The target was a response regulator receiver domain-containing protein from Sphingomonas.

Target sequence: MADTAAFILLVEDDPDISAITTIALHLDPGFTVTSMRTATDALQHLRLCPRPDLILVDNNLPDMEGVSLVNAIAALLEEPPPIAFITAAHRAADRQRFEAAGAAGVIAKPFDPIGLAAEVRALLSRAGAVHADRSTR

Starting minibinder sequence: NKSEELRELQDRFDELKNRFNKLRGRVKSKEYKYMFLRIAKRLKRQFEELGGPSDEFDELIREVKIFIKQ

Folding the sequences together gives this model.
Amino acid sequence: MADTAAFILLVEDDPDISAITTIALHLDPGFTVTSMRTATDALQHLRLCPRPDLILVDNNLPDMEGVSLVNAIAALLEEPPPIAFITAAHRAADRQRFEAAGAAGVIAKPFDPIGLAAEVRALLSRAGAVHADRSTR
Amino acid sequence: NKSEELRELQDRFDELKNRFNKLRGRVKSKEYKYMFLRIAKRLKRQFEELGGPSDEFDELIREVKIFIKQ
């Protein structure tokens, strides 16, 4: 039986990294992954399409820094989905900067392709628990 | 249903195989190459769990192992 269905938006400009990341996420049969290569395309997708359950963002995008994209999404959506970084930038200062921007998590590159889906599932579970508490207000 | 799940796994296998073939002869880190091997082995297990034939997966795994050693 497949795990709970979840829609993941991946923002990654390198098509090889995007493809392998997508394949790694699809090891969880409940995940559906849509990928965008630029922040501009991701924002357009968010305006036109149903809200994903989680957004994975590379900080190094061709048209803006991933932190800037997180801020743009927060300005665009009243209730943005959880956003996590998947990035080579994983020093303590980088992690603090991502967390200050409101990131739900940071996944270091190179990632473990077998464990990636479980990490994302854990992020979704934490966000779901927080959202459920707020929805009872 | 099992038929859709097998098709999805076949699609992921086909994408992995296509990417591996495009990457042959290009310089990539061993870590990146090992990702293909680990994913291929995992897809094989998932495919077998659903009753699918694994011959294609075994062939790709063999090819990836050879390429990693180069």
């Amino acid at each position: 039986m497949a795990d709970t269905a979840a829609f993941i938006l991946l923002v990654e400009d390198d098509p090889d990294i995007s493809a392998i990341t997508t394949i790694a996420l699809h090891l969880d049969p409940g995940f559906t992954v849509t990928s965008m290569r630029t922040a501009t395309d991701a924002l357009q997708h968010l305006r036109l399409c149903p809200r994903p359950d989680l957004i994975l963002v590379d900080n190094n995008l061709p048209d803006m820094e991933g932190v800037s994209l997180v801020n743009a999404i927060a300005a665009l959506l009243e209730e943005p989905p959880p956003i996590a970084f998947i990035t080579a930038a994983h020093r303590a200062a980088d992690r603090q900067r991502f967390e200050a921007a409101g990131a739900a998590g940071v996944i270091a590159k190179p990632f473990d392709p077998i464990g990636l889906a479980a990490e994302v599932r854990a992020l979704l579970s934490r966000a779901g628990a927080v959202h459920a508490d707020r929805s009872t207000r | 249903n099992k038929s859709e799940e097998l098709r999805e796994l076949q699609d992921r296998f086909d994408e992995l195989k296509n990417r591996f073939n495009k990457l042959r002869g290009r310089v990539k880190s061993k870590e990146y190459k090992y990702m293909f091997l680990r994913i291929a082995k995992r897809l094989k297990r998932q495919f077998e769990e659903l009753g699918g034939p694994s011959d294609e997966f075994d062939e790709l795994i063999r090819e990836v192992k050879i390429f990693i050693k180069q």

All structures were computed, and every change in binding reflects a model's assessment of the variant's interface rather than a measurement.

## Round 1: F36V

Phe36, in the binder's second helix, rested on the target's Ile20. After F36V, predicted affinity was maintained relative to the parent, the best design so far. Valine only grazed Ile20, suggesting that the ring was dispensable. The swap was not kept.

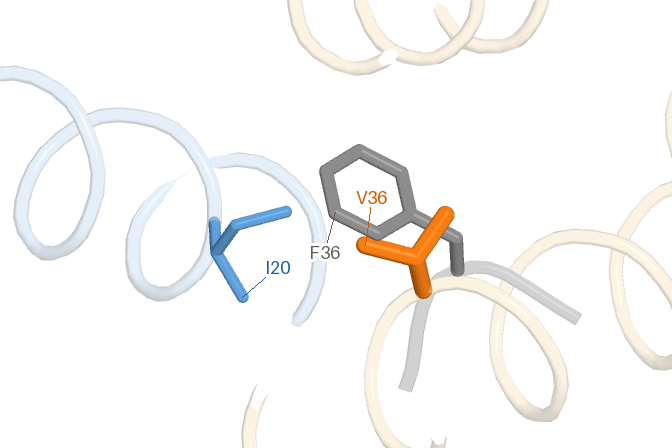
F36V beside target Ile20, with the old side chain gray, the new one orange and target residues blue. The close-ups each come from a single predicted structure, whose polar contacts are dashed; the text goes by what most predictions agree on, which may be fewer bonds.

## Round 2: R12G

Arg12, in the binder's first helix, lay against the target's His26. R12G diminished predicted affinity and was dropped. The variant could not be placed reliably on the target. Glycine may have both removed a contact and loosened the helix.

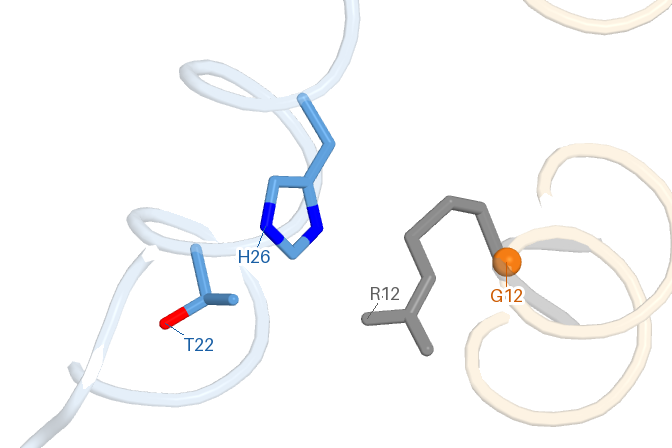
R12G, laid onto the parent's pose, with target Thr22 and His26.

## Round 3: R38V

The binder's Arg38, in the second helix, formed a salt bridge with target Asp112 and touched Pro113 and Ile114. R38V was predicted to make the binder less potent and was discarded. No dependable complex emerged. Short, branched valine perhaps suited the helix poorly or failed to reach this target loop.

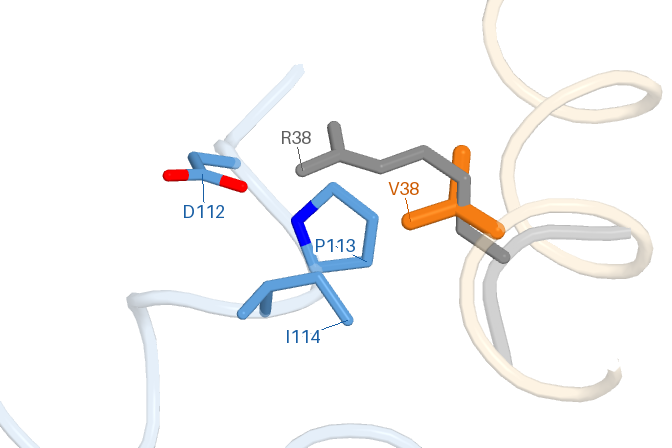
R38V with target Asp112, Pro113 and Ile114.

## Round 4: F36H

F36H put a smaller, more polar ring in place of the binder's Phe36, which covered target Ile20. The prediction was a wash, and the parent stayed. Histidine still met Ile20, while binder Tyr32 gained contact with target Phe111. Position 36 appeared tolerant.

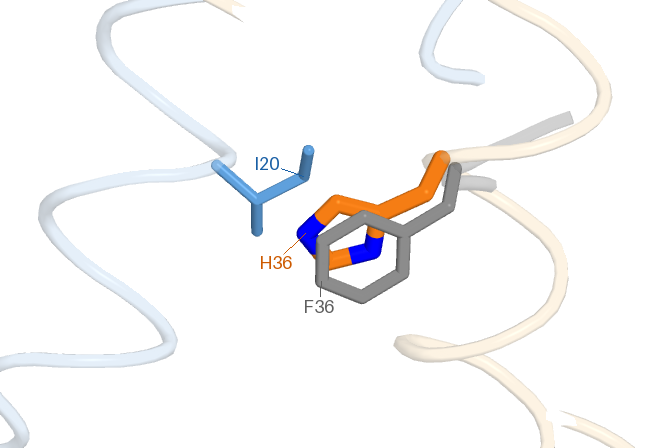
F36H beside target Ile20.

## Round 5: R42Y

Arg42, in the binder's second helix, leaned on the target's Leu27 and Ile114. The R42Y variant was predicted to engage the target far more strongly and became the parent. Tyrosine kept both partners, and its broad ring probably suited these hydrophobic residues better than a flexible, charged chain. Elsewhere, binder Glu15 gained packing on target His26, and binder Arg38 left Ile114.

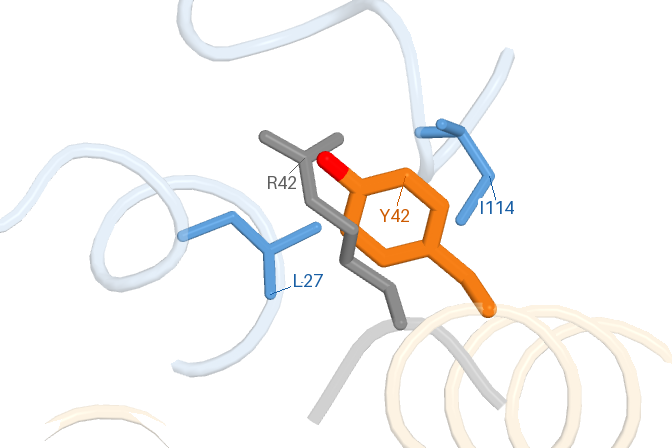
R42Y with target Leu27 and Ile114.

## Round 6: M35L+F36E+R38F

The binder's Met35 touched target Ile20, Pro110, Phe111 and Pro113, its Phe36 touched Ile20, and its Arg38 met Asp112 and Pro113. With M35L+F36E+R38F, predicted affinity fell sharply, and the set was rejected. The binding position became uncertain. A charge beside hydrophobic Ile20 may have been costly, but no single swap could be blamed.

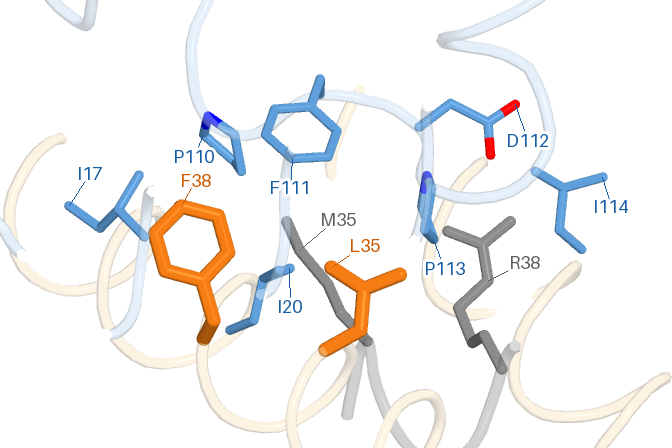
M35L and R38F with target Ile17, Ile20 and the Pro110 to Ile114 loop.

## Round 7: L43I

Leu43, in the binder's second helix, contacted the target's Leu27. L43I retained the parent's predicted affinity and was not adopted. Isoleucine made the same contact, so either hydrophobic shape seemed adequate.

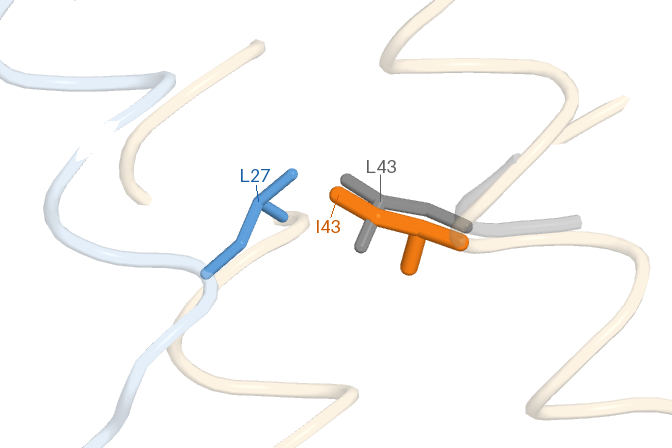
L43I beside target Leu27.

## Round 8: I39W

The binder's Ile39 sat mid-interface among target Ile20, Ile23, Ala24 and Pro113. I39W was predicted to leave the binder far less potent and was abandoned. The model found no convincing arrangement, probably because tryptophan was too bulky for a site that isoleucine already filled.

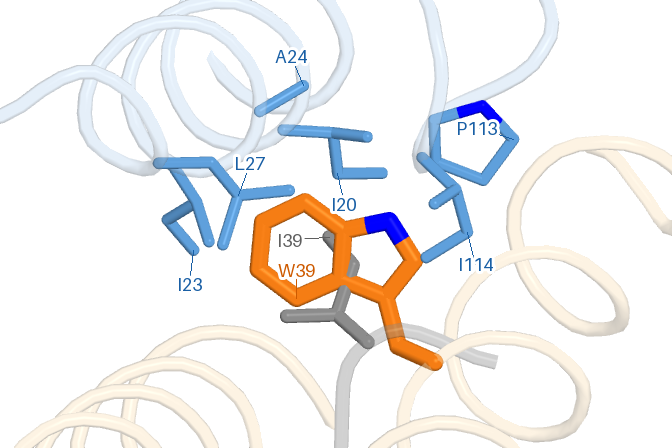
I39W with target Ile20, Ile23, Ala24 and Pro113.

## Round 9: Y32I

Tyr32, early in the binder's second helix, covered the parent's target contacts at Ile17 and Ile20. Y32I was a predicted improvement and was carried forward. Isoleucine touched target Asp16 instead, and binder Glu15 lost its packing on target His26. These contacts did not explain the gain, though a compact side chain may have fitted more easily.

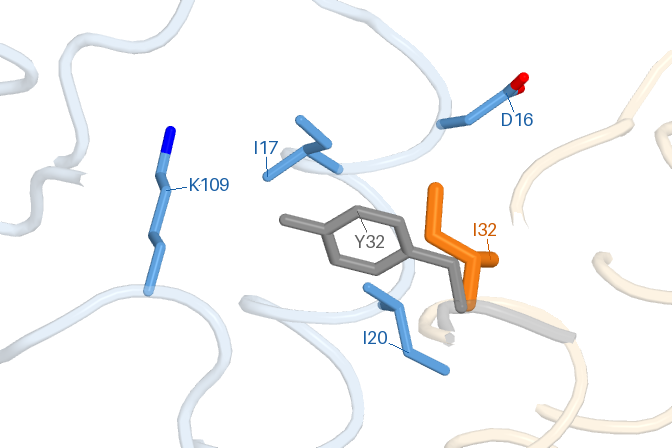
Y32I with target Asp16, Ile17 and Ile20.

## Round 10: E15D

Glu15, in the binder's first helix, lay on target Ile23 and hydrogen-bonded to His26. The E15D variant was predicted to engage the target less strongly and was set aside. Aspartate kept the hydrogen bond but lost Ile23, while neighboring contacts shifted. Glutamate's extra carbon probably let it serve both partners.

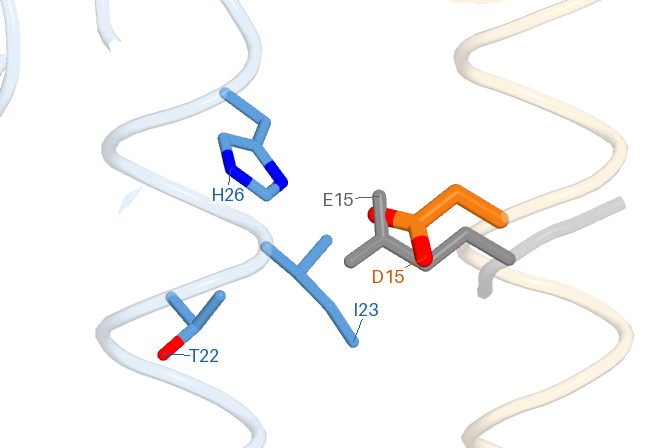
E15D with target Thr22, Ile23 and His26.

## Round 11: E31I

Glu31, near the start of the binder's second helix, touched the target's Pro110. Computed affinity held steady after E31I, so the parent remained. Isoleucine also met Pro110, and extra hydrophobicity apparently offered little there.

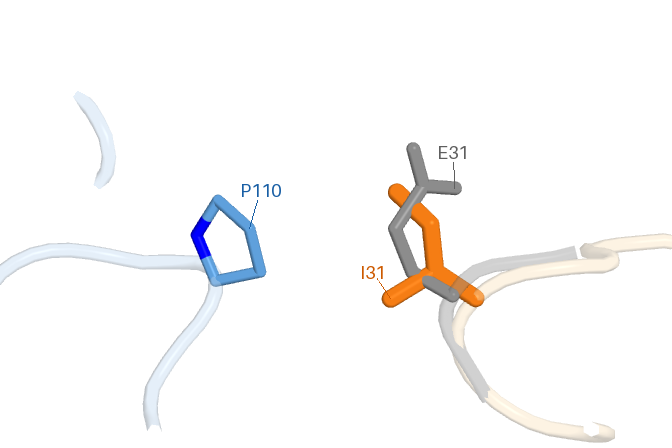
E31I beside target Pro110.

## Round 12: R19E

Arg19, in the binder's first helix, rested on target Ala19 and Ile23. R19E improved predicted affinity and gave the next parent. Glutamate touched the same two residues and formed no new salt bridge, so the contacts left the benefit of this charge reversal unexplained.

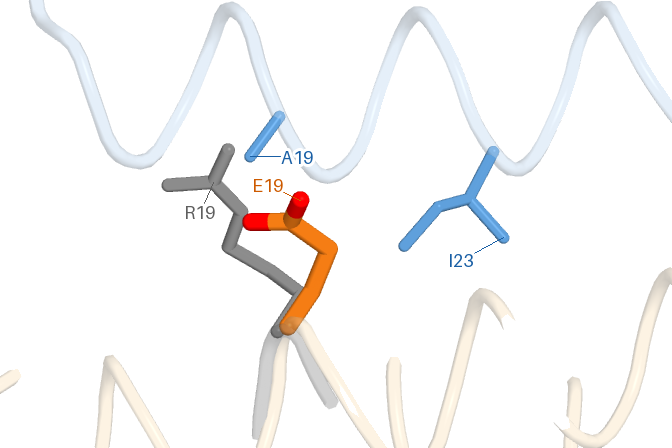
R19E with target Ala19 and Ile23.

## Round 13: E15K

E15K reversed the charge of the binder's Glu15, which contacted target Ile23 and hydrogen-bonded to His26. The model suggested a far less potent binder, and the swap was dropped. Lysine merely brushed Ile23, the hydrogen bond vanished, and binder Arg12 lost His26. Unlike glutamate, lysine could not accept a hydrogen bond, which probably mattered.

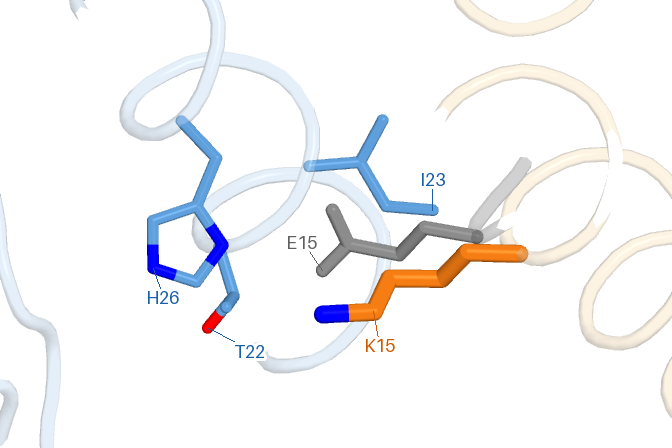
E15K with target Thr22, Ile23 and His26.

## Round 14: E15N+E19I+M35Y

The binder's Glu15 met target Ile23 and His26, its Glu19 met Ala19 and Ile23, and its Met35 met Ile20, Pro110, Phe111 and Pro113. E15N+E19I+M35Y was a large predicted setback and was discarded. Ile19 and Tyr35 preserved those contacts, with Tyr35 adding a hydrogen bond to Phe111's backbone. Asn15 lost the His26 bond and most contact with Ile23, making it a plausible but unproven cause.

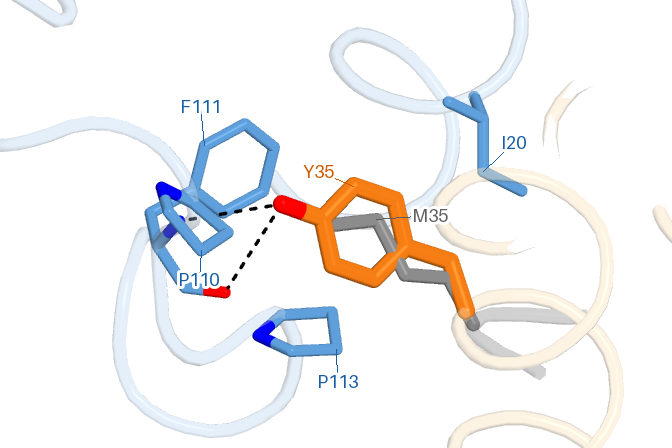
M35Y with target Ile20, Pro110, Phe111 and Pro113.

## Round 15: E8I+R12Q+V27I

In the binder's first helix, Glu8 grazed target His26 and Pro29, and Arg12 lay against His26. Val27, in the binder's loop, had no lasting partner. The E8I+R12Q+V27I variant was predicted to engage the target more strongly and became the parent.

Ile8 settled on Pro29, while Gln12 hydrogen-bonded to the backbone of His26 and Leu27 and touched Leu27's surface. Ile27 only skimmed target Asp16, and binder Ile32 gained target Ile20. The first helix may have been anchored better, though credit could not be divided among the swaps.

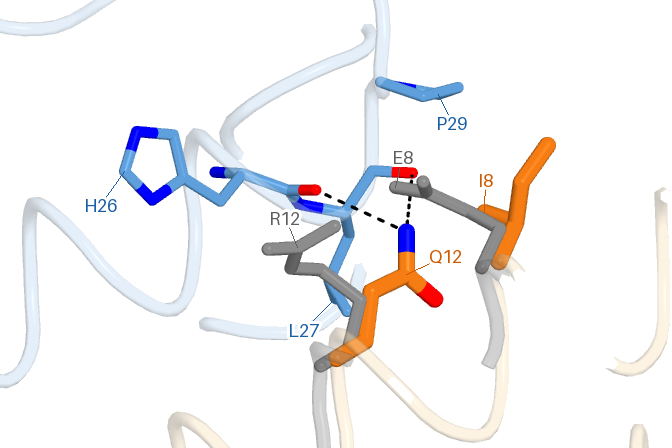
E8I and R12Q with target His26, Leu27 and Pro29.

## Round 16: I8W

The binder's Ile8 rested on target Pro29. Predicted affinity decreased after I8W, which was rejected. Tryptophan reached Leu27 as well as Pro29, but binder Gln12 lost its His26 backbone bond and Leu27 packing, and binder Ile32 lost target Ile20. The large ring probably displaced more useful contacts than it added.

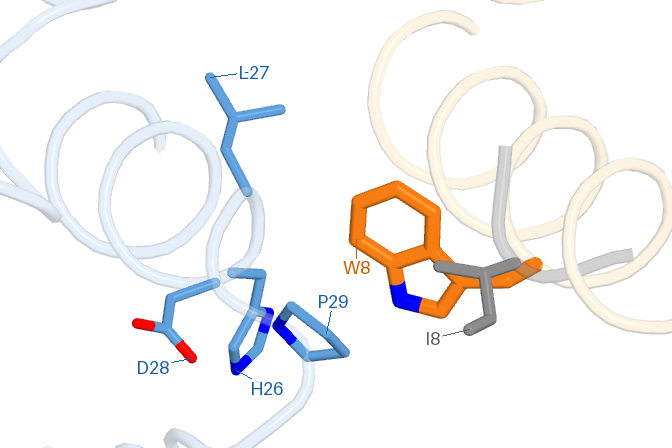
I8W with target His26, Leu27, Asp28 and Pro29.

## Round 17: S3E+E4A+M35Q

The binder's Ser3 and Glu4 had no steady target partners, whereas its Met35 touched target Ile20, Phe111 and Pro113. S3E+E4A+M35Q retained the parent's predicted affinity and was not kept. Glu3 and Ala4 stayed out of the interface. Gln35 still met Ile20 and Pro113 but traded packing on Phe111 for a hydrogen bond to its backbone.

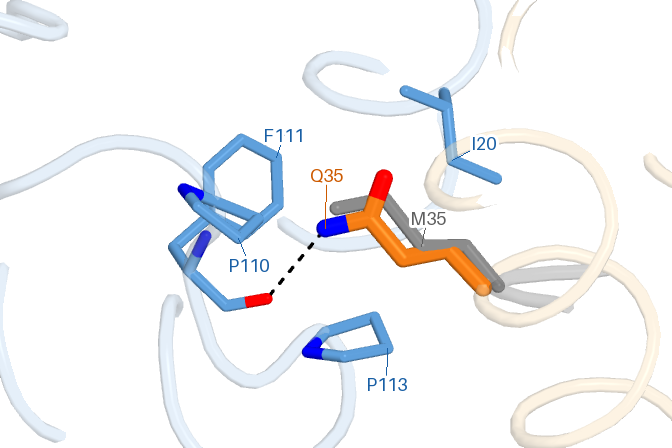
M35Q, from the combined swaps, with target Ile20, Pro110, Phe111 and Pro113.

## Round 18: M35Q

M35Q alone replaced the binder's Met35, which lay across target Ile20, Phe111 and Pro113. It was predicted to leave the binder equally potent, and the parent stayed. Glutamine again bonded to Phe111's backbone, which may have offset the lost hydrophobic contact.

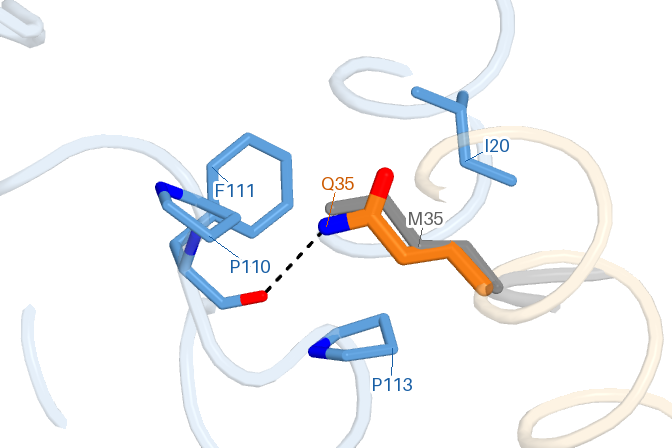
M35Q alone with target Ile20, Pro110, Phe111 and Pro113.

## Round 19: R38E

The binder's Arg38 paired with target Asp112 and leaned on Pro113. R38E was a predicted wash and was not adopted. Glutamate kept Pro113 but placed a like charge near Asp112. The salt bridge thus seemed dispensable, and valine's earlier cost more likely reflected length or shape.

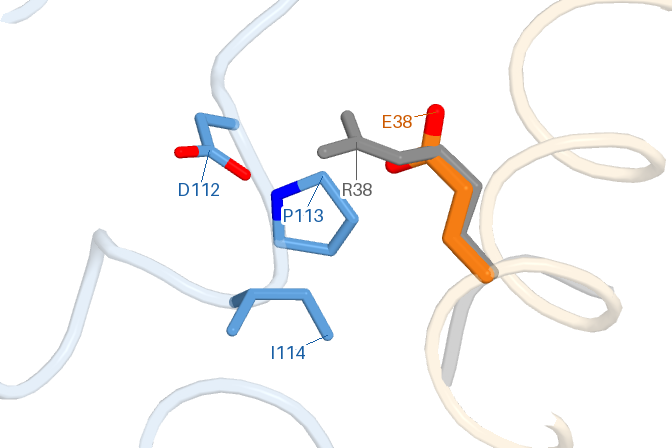
R38E with target Asp112, Pro113 and Ile114.

## What the target wanted

The best design came from round 15 and carried E8I+R12Q+R19E+V27I+Y32I+R42Y. It was predicted to bind far better than the start, with a confidently modelled interface.

Final sequence: NKSEELRILQDQFDELKNEFNKLRGRIKSKEIKYMFLRIAKYLKRQFEELGGPSDEFDELIREVKIFIKQ

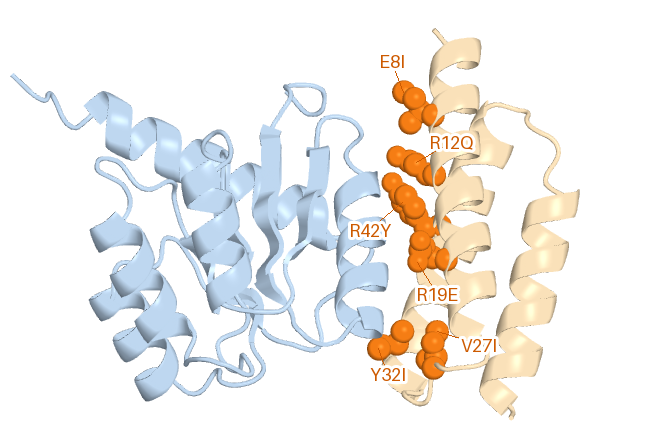
The final complex, with the target pale blue, the binder pale orange and side chains that differ from the start as orange spheres.

The predictions favored hydrophobic side chains of fitting size over the target's Ile17, Ile20, Ile23, Leu27, Pro113 and Ile114. On the binder, that meant isoleucine at 32 and 39, leucine or isoleucine at 43, and tyrosine at 42, the largest single gain. Around target His26, they favored binder Glu15 for both its reach and its hydrogen bond, along with Ile8 and Gln12, whose support came from a combined swap. Glutamate was preferred to arginine at 19.

Binder positions 31 and 36 were forgiving of the single swaps tried, 35 accepted methionine or glutamine, and 38 accepted a long side chain of either charge. The predictions argued against tryptophan at 8 or 39, glycine at 12, valine at 38, and shortening or reversing the charge of Glu15.